# A nanobody against a helical face of a DUF222 protein

The binder covers a largely helical surface of a DUF222 domain-containing protein from Microbacterium. Leucine, alanine, valine and phenylalanine form a nonpolar strip there, flanked by threonines, basic residues and a glycine-containing loop.

Target sequence: MTTIDQRCADILAPATELLAATVSAGFNQTGIPSALEAARELRAVLAQGTDGISSDTYLDWHATADDMLESMIRELEQGDPVAARKILTDPRLGLHKLTIACAGMPGW

Starting nanobody (VHH) sequence: DVQLVESGGGLVQPGGSLRLSCAASESISRFHFMAWYRQGPGEQRELVAVIISKGQTIYADSVKGRFTISRDNAKNMVYLLMSNLRPEDTAVYYCNRIGDGPWGQGTQVTVSS

Predicted starting complex, target first:
Amino acid sequence: MTTIDQRCADILAPATELLAATVSAGFNQTGIPSALEAARELRAVLAQGTDGISSDTYLDWHATADDMLESMIRELEQGDPVAARKILTDPRLGLHKLTIACAGMPGW
Amino acid sequence: DVQLVESGGGLVQPGGSLRLSCAASESISRFHFMAWYRQGPGEQRELVAVIISKGQTIYADSVKGRFTISRDNAKNMVYLLMSNLRPEDTAVYYCNRIGDGPWGQGTQVTVSS
């Protein structure tokens, strides 16, 4: 079982690196491999499931997060990190709800 | 609802400096990512700078070395210090949380040769 506190702790590093690497790659093309690695790491955390997580905001984000990451990976693999960043920063589907669900927790 | 209000824009000569401010209606320490965007005449809004809660910063290549994003959690403020301004920096500048709308009115920066 995973609490929302533990999930937010586990997801902090890969989510932060994902944003940093994707934004950097959008500004220059040399960061795409780092962004891909961060996206895959975040998918691995999500793959652990949601058993024990009671936050409705987190669960809403989680329900579509893997599809969002898959779309980002496709854009990065096609050499379009600006499109990947736009997916990641989409206010409905991107990281927004995750940052709300984890707001106030250590590191967030 | 978080309200973010931009200010500090103005008319400035090429090579000049401005400091933009973004005032938040609640504690910005809750917001892991904060950013400045800009939108020039007839252009799409573009990301300019990002600051992460631990103080890491990321800049568009077009502004790197000239712009500095910072945050003051005690004052609930995010800043964009712009130096060595160029005509192509002319835009409405917006503060936002990464992936968070709606957008405010922004603050106009005009760099006039």

All structures and binding outcomes described here are computed predictions, and none is a measurement. Numbering runs sequentially along each chain and follows no antibody scheme. Each trial alters the incumbent, the best design so far, and is compared with it. Substitutions are always in the binder, and they carry forward only when the variant ranks higher.

## CDR1 and the target surface around Leu19

Trial 1. What follows from changing phenylalanine 33 to valine?

Prediction: The variant ranks lower. Phe33 rests against the target's Thr16, Leu19, Leu95 and Thr99, whereas the small, branched valine reaches only Leu19. The binder shifts, gaining some packing elsewhere, but its His32 loses a hydrogen bond to target Thr16 and contact with Trp108. This rearrangement may contribute to the drop.

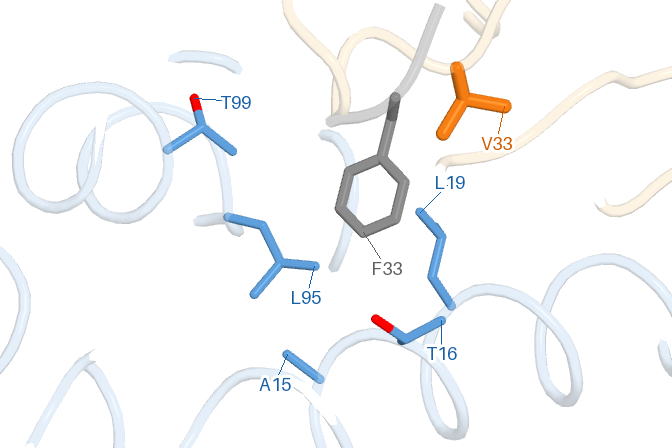
Phenylalanine 33 to valine near target Thr16, Leu19, Leu95 and Thr99, with the old side chain gray, the new one orange and target residues blue. The close-ups each come from a single predicted structure, whose polar contacts are dashed; the description keeps to bonds found in a majority of the models.

Trial 2. How does arginine 30 to serine fare together with phenylalanine 33 to isoleucine?

Prediction: This pair ranks lower. Ser30 settles against target Ala103, which Arg30 only grazes, but Ile33 keeps just Leu19 of the ring's partners. Isoleucine and valine both branch next to the backbone, a shape that may suit position 33 poorly, although the serine's share is unknown.

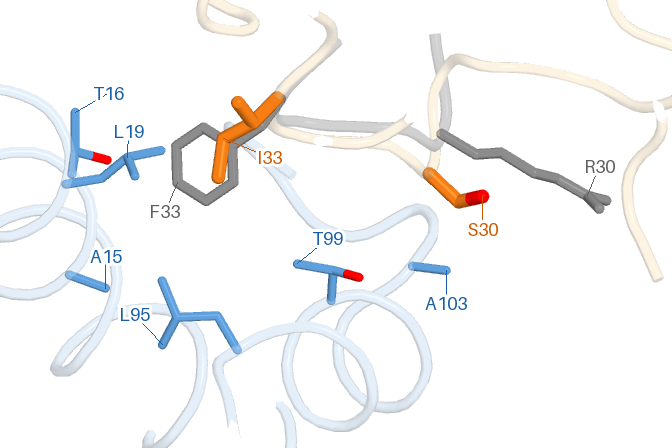
Arginine 30 to serine and phenylalanine 33 to isoleucine, with target Thr16, Leu19, Thr99 and Ala103.

## The nonpolar strip and the neighboring His96 patch

Trial 3. What is the effect of isoleucine 58 to leucine in CDR2?

Prediction: It ranks far lower. Ile58 lies along the target's Ala20, Val23 and Phe27, and with leucine the binder cannot be placed reliably. The two side chains are nonpolar isomers, so shape appears to matter here.

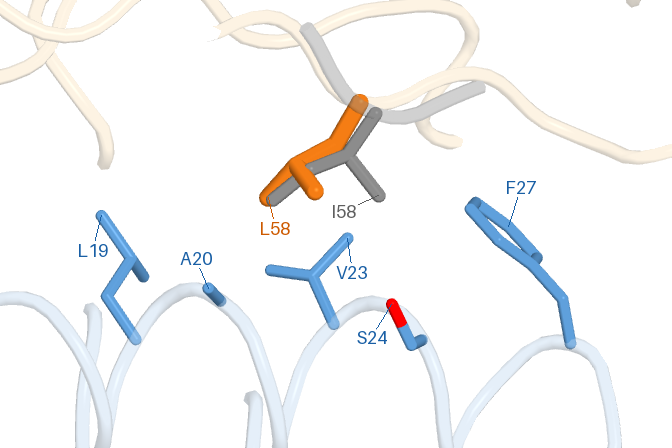
Isoleucine 58 to leucine beside target Ala20, Val23 and Phe27.

Trial 4. Where does isoleucine 52 to arginine, combined with isoleucine 98 to threonine, place the design?

Prediction: Far lower than the incumbent. Ile52 in CDR2 contacts target Thr16, and Ile98 in CDR3 contacts Leu19 and Thr89. The variant has no dependable binding geometry. A long charged side chain at 52 or reduced nonpolar bulk at 98 could be responsible.

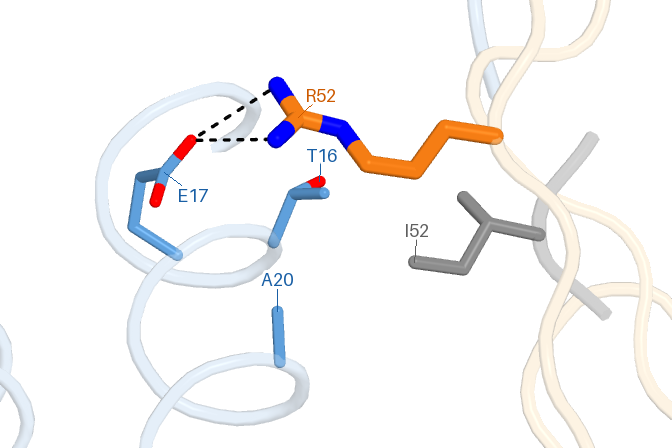
Isoleucine 52 to arginine near target Thr16, Glu17 and Ala20.

Trial 5. What about phenylalanine 33 to methionine with aspartate 100 to leucine?

Prediction: The design ranks much lower, and its placement is uncertain. Methionine swaps the ring beside target Leu19 for a flexible chain, while leucine cannot make the hydrogen bond from CDR3's Asp100 to target His96. Either change could matter.

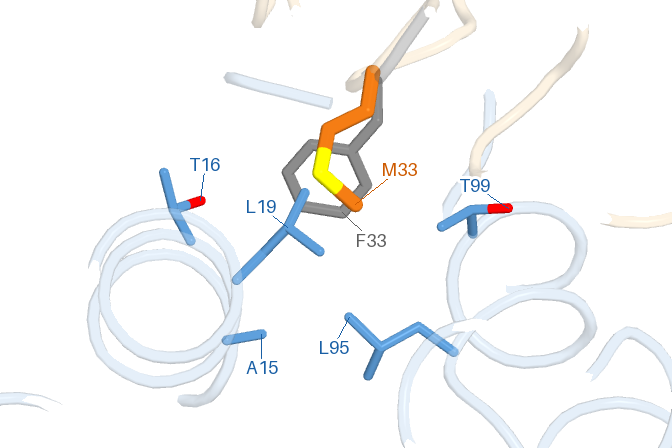
Phenylalanine 33 to methionine, laid onto the earlier pose, with target Thr16, Leu19, Leu95 and Thr99.

Trial 6. How does the design respond to valine 50 to leucine in CDR2?

Prediction: It ranks far lower. Val50 only brushes target Leu19 and Val23, yet lengthening it leaves no convincing complex. A light contact need not mean there is room to spare.

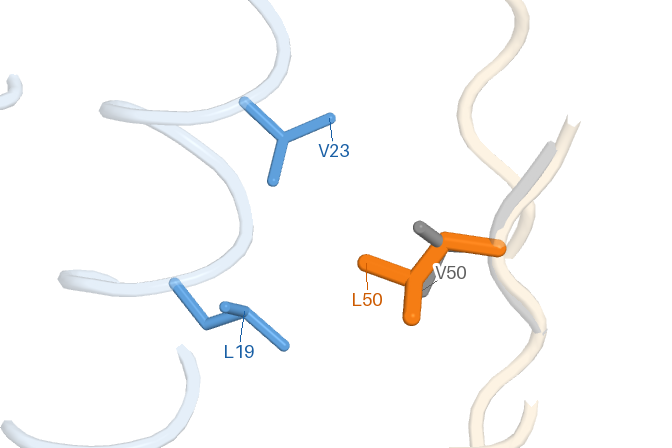
Valine 50 to leucine, laid onto the earlier pose, beside target Leu19 and Val23.

Trial 7. What does valine 50 to tryptophan do?

Prediction: A far lower rank results. The binder's position becomes uncertain, so no new contacts can be read. The bulky indole may crowd target Leu19 and Val23, which valine just reaches.

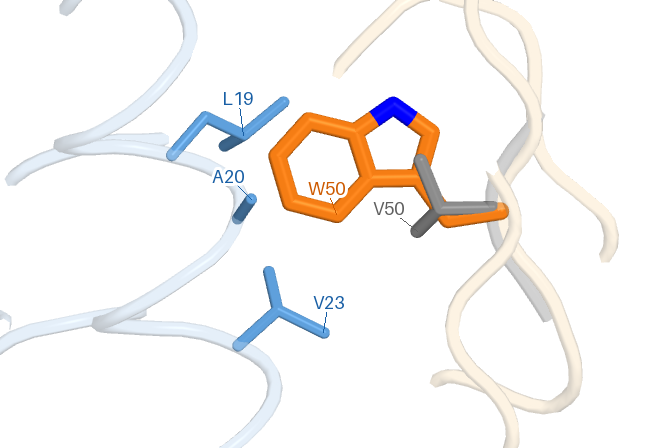
Valine 50 to tryptophan, laid onto the earlier pose, beside target Leu19, Ala20 and Val23.

Trial 8. How does phenylalanine 33 to methionine fare alongside arginine 97 to lysine?

Prediction: The variant ranks lower. It gives up the ring that spans target Thr16, Leu19, Leu95 and Thr99, while lysine preserves the charge of CDR3's Arg97, which skims target His96. Without a trustworthy pose, the contacts cannot show which substitution costs more.

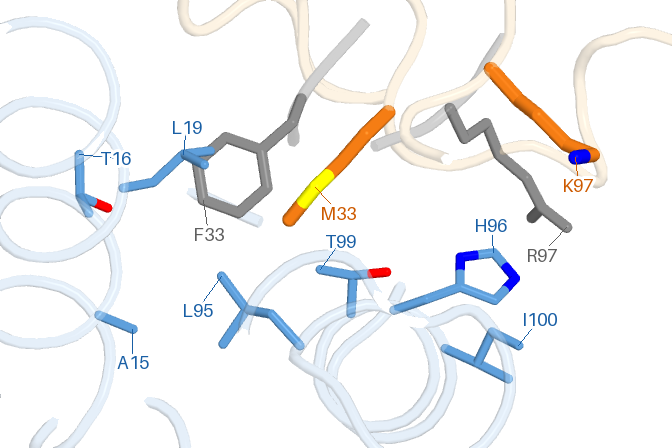
Phenylalanine 33 to methionine and arginine 97 to lysine, with target Leu19, Leu95, His96 and Thr99.

Trial 9. What comes of arginine 30 to tryptophan plus valine 50 to phenylalanine?

Prediction: Together they rank lower. Both rings make fuller contact than the residues they replace, Trp30 with target Ile100 and Phe50 with Leu19 and Val23. However, the binder's Leu47 and Ile58 both lose target Val23. Bulk at 50 may win contacts at its neighbors' expense, a reading consistent with the leucine and tryptophan results.

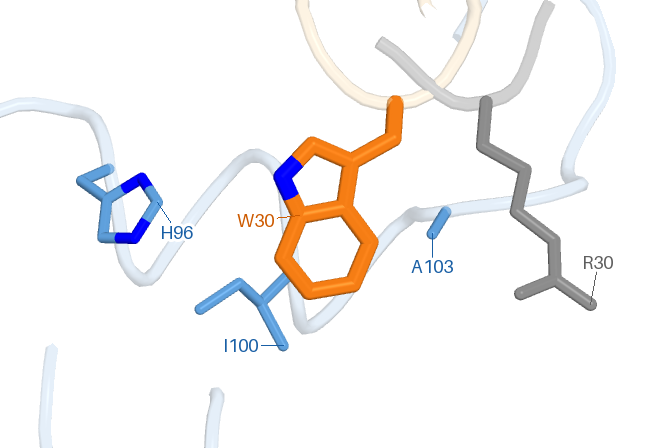
Arginine 30 to tryptophan near target His96, Ile100 and Ala103.

Trial 10. Where does isoleucine 58 to leucine rank when joined by arginine 97 to tyrosine?

Prediction: Lower than the incumbent. Tyr97 meets target His96 more fully than arginine does, but Leu58 keeps Ala20 while losing Val23 and Phe27. The binder's Ser53 also loses its hydrogen bond to target Gly107. As in trial 3, leucine seems to match the strip less well than isoleucine.

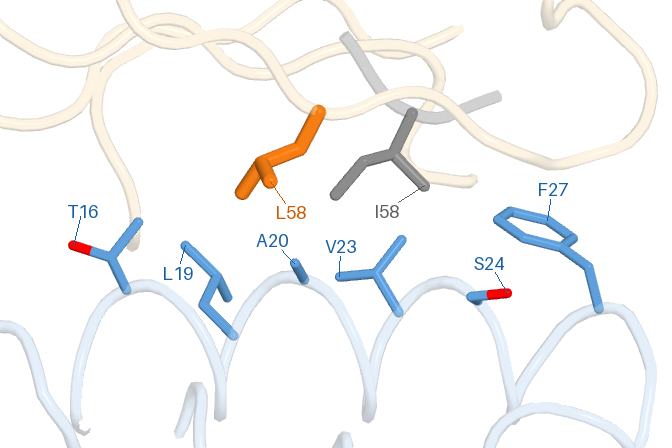
Isoleucine 58 to leucine along target Ala20, Val23, Ser24 and Phe27.

## The Gly107 loop, Thr16 and the Arg85 side

Trial 11. What happens on changing serine 53 to aspartate in CDR2?

Prediction: The substitution ranks lower. Ser53 hydrogen-bonds to the backbone of target Gly107, whereas Asp53 only grazes Gly107 and Trp108. A carboxylate cannot donate a hydrogen bond as a hydroxyl can, and its charge may be unwelcome near backbone oxygens.

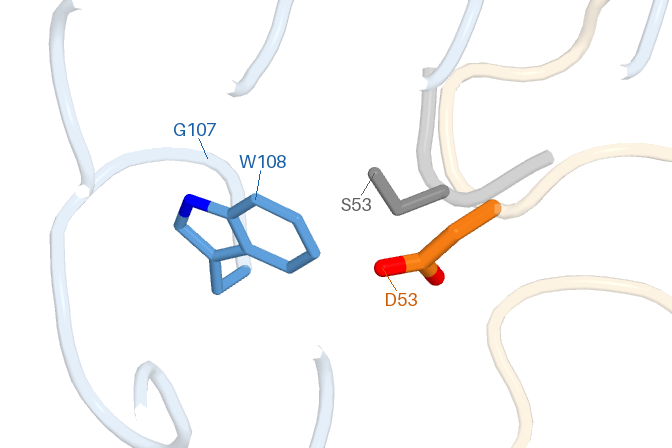
Serine 53 to aspartate beside target Gly107 and Trp108.

Trial 12. How does phenylalanine 33 to asparagine fare with glycine 99 to serine?

Prediction: The pair ranks higher and becomes the incumbent. Asn33 retains only target Leu19, and Ser99 in CDR3, like the glycine, hardly reaches Thr89 and Pro91. Elsewhere, the binder's Asp100 gains a salt bridge to target Arg85, which may offset the lost packing. Neither substitution can be credited alone, but the ring at 33 proves dispensable in this combination.

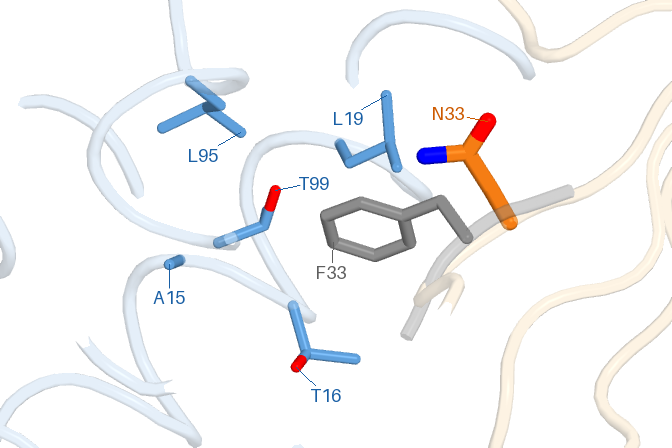
Phenylalanine 33 to asparagine near target Thr16, Leu19, Leu95 and Thr99.

Trial 13. What follows from histidine 32 to threonine together with isoleucine 98 to histidine?

Prediction: This design ranks far lower, with no reliable placement. In the incumbent, His32 hydrogen-bonds to target Thr16 and touches Thr99. Ile98 lies against Leu19, Arg85 and Thr89, with a backbone hydrogen bond to Thr89. Threonine may be too short at 32, or a polar ring may suit 98 poorly.

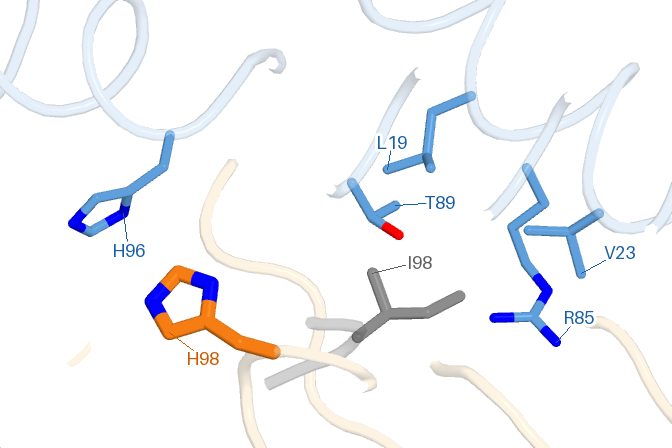
Isoleucine 98 to histidine, laid onto the earlier pose, with target Leu19, Arg85 and Thr89.

Trial 14. What is the effect of isoleucine 98 to leucine?

Prediction: Leucine ranks higher and joins Asn33 and Ser99 in the incumbent. It gives up target Leu19 but keeps Arg85, Thr89 and the backbone hydrogen bond. The binder's Asp100 gains contact with target Lys86, while its Leu47 loses Arg85. Moving the branch point outward may seat CDR3 better against this helix while keeping the position nonpolar.

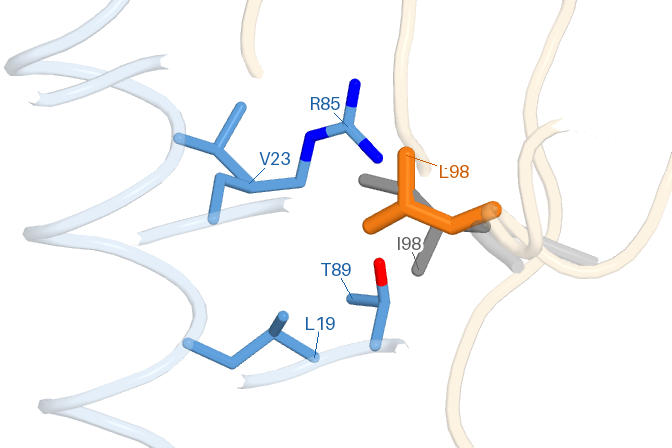
Isoleucine 98 to leucine among target Leu19, Val23, Arg85 and Thr89.

Trial 15. What comes of isoleucine 52 to threonine plus lysine 54 to arginine, both in CDR2?

Prediction: The variant ranks higher, and both substitutions carry forward. Thr52 keeps target Leu19 but drops Ala20. Where Lys54 simply rests against Gly107, Arg54 hydrogen-bonds to that residue's backbone and to Thr16, and lies against Leu12 and Thr16. Its guanidinium group has several donors, which plausibly lets it bridge helix and loop, though its effect is not isolated.

The binder's Phe31 also gains target Ile100 and Ala103, and its His32 gains His96. In exchange, Asn33 loses target Leu19, Asp100 loses its packing against Lys86, and Leu98 loses its backbone bond to Thr89.

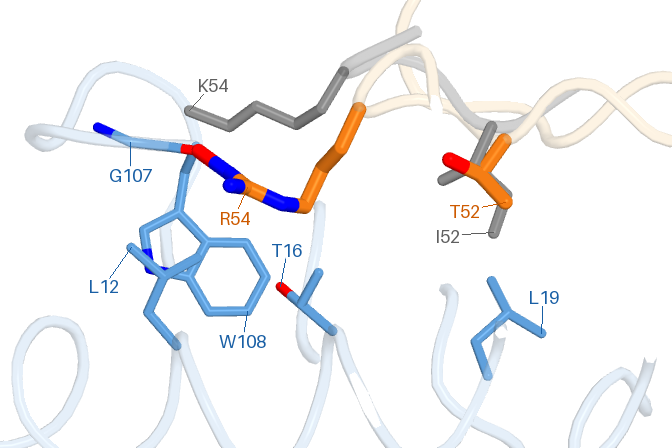
Isoleucine 52 to threonine and lysine 54 to arginine, with the old binder laid onto the new pose, near target Leu12, Thr16, Leu19 and Gly107.

Trial 16. How does the design respond to serine 53 to threonine?

Prediction: Its rank is essentially unchanged, so serine stays. In this incumbent, Ser53 only brushes target Thr99, and threonine does the same. The hydroxyl is preserved, and the added methyl group seems to matter little.

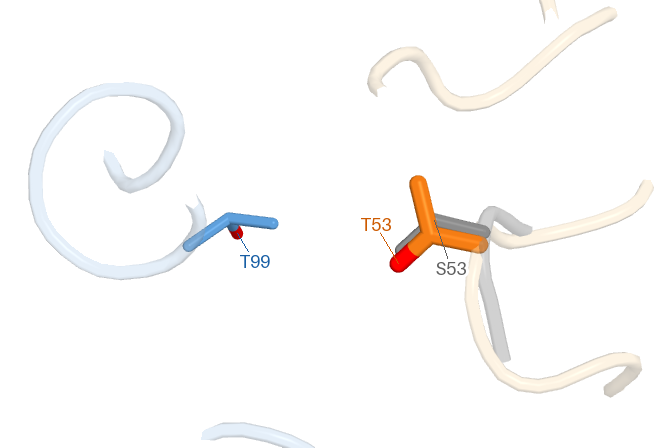
Serine 53 to threonine beside target Thr99.

Trial 17. What does aspartate 100 to glycine do?

Prediction: The variant ranks far lower and cannot be placed with confidence. Asp100 now makes only light contact with target Arg85 and Lys86, too little to explain so large a fall. Its negative charge may complement those basic residues, or glycine may make CDR3 too flexible.

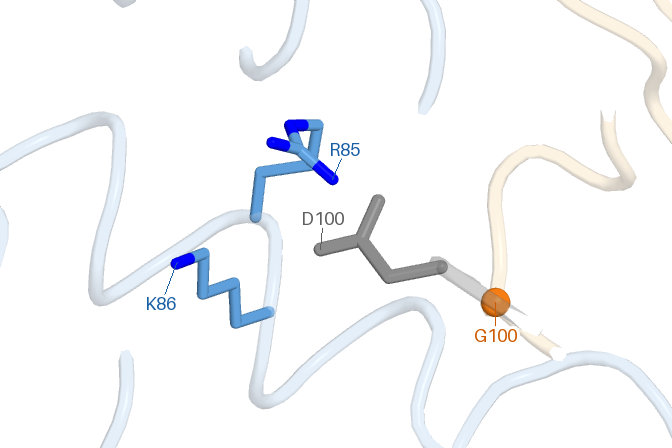
Aspartate 100 to glycine, laid onto the earlier pose, near target Arg85 and Lys86.

## The whole interface

The best design comes from trial 15. It ranks far higher than the start, and its interface is predicted with confidence. It carries phenylalanine 33 to asparagine, isoleucine 52 to threonine, lysine 54 to arginine, isoleucine 98 to leucine and glycine 99 to serine.

Final sequence: DVQLVESGGGLVQPGGSLRLSCAASESISRFHNMAWYRQGPGEQRELVAVITSRGQTIYADSVKGRFTISRDNAKNMVYLLMSNLRPEDTAVYYCNRLSDGPWGQGTQVTVSS

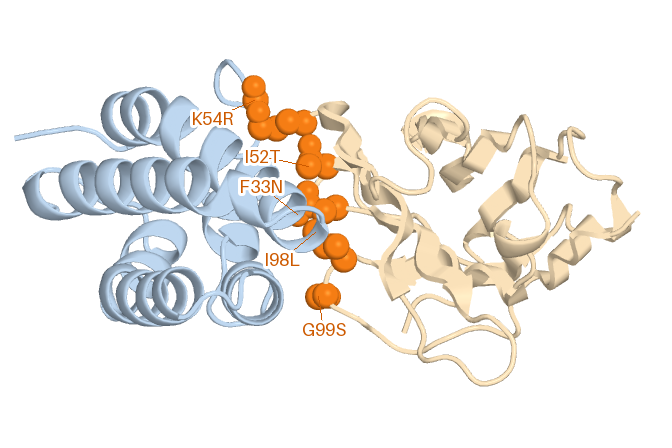
The final complex, with the target pale blue, the binder pale orange and side chains that differ from the start as orange spheres.

Along the target's nonpolar strip, the predictions favor closely fitting aliphatic side chains. The binder's Ile58 covers Ala20, Val23, Ser24 and Phe27, its compact Val50 meets Val23, and framework Leu47 and Ala60 meet Phe27. In CDR1, Phe31 covers target Thr99, Ile100 and Ala103, while His32 lies against His96.

Between target Thr16 and Gly107, they favor a long hydrogen-bond donor, Arg54, accompanied by the small Thr52. On the Arg85 side they favor nonpolar Leu98 and acidic Asp100. Asn33 and Ser99 are supported as a pair, and position 53 accepts serine or threonine.

The predictions argue against enlarging Val50, and against leucine at 58, aspartate at 53, glycine at 100 and valine at 33. Isoleucine or methionine at 33 and polar residues at 98 also look unfavorable, although these appear only alongside other substitutions.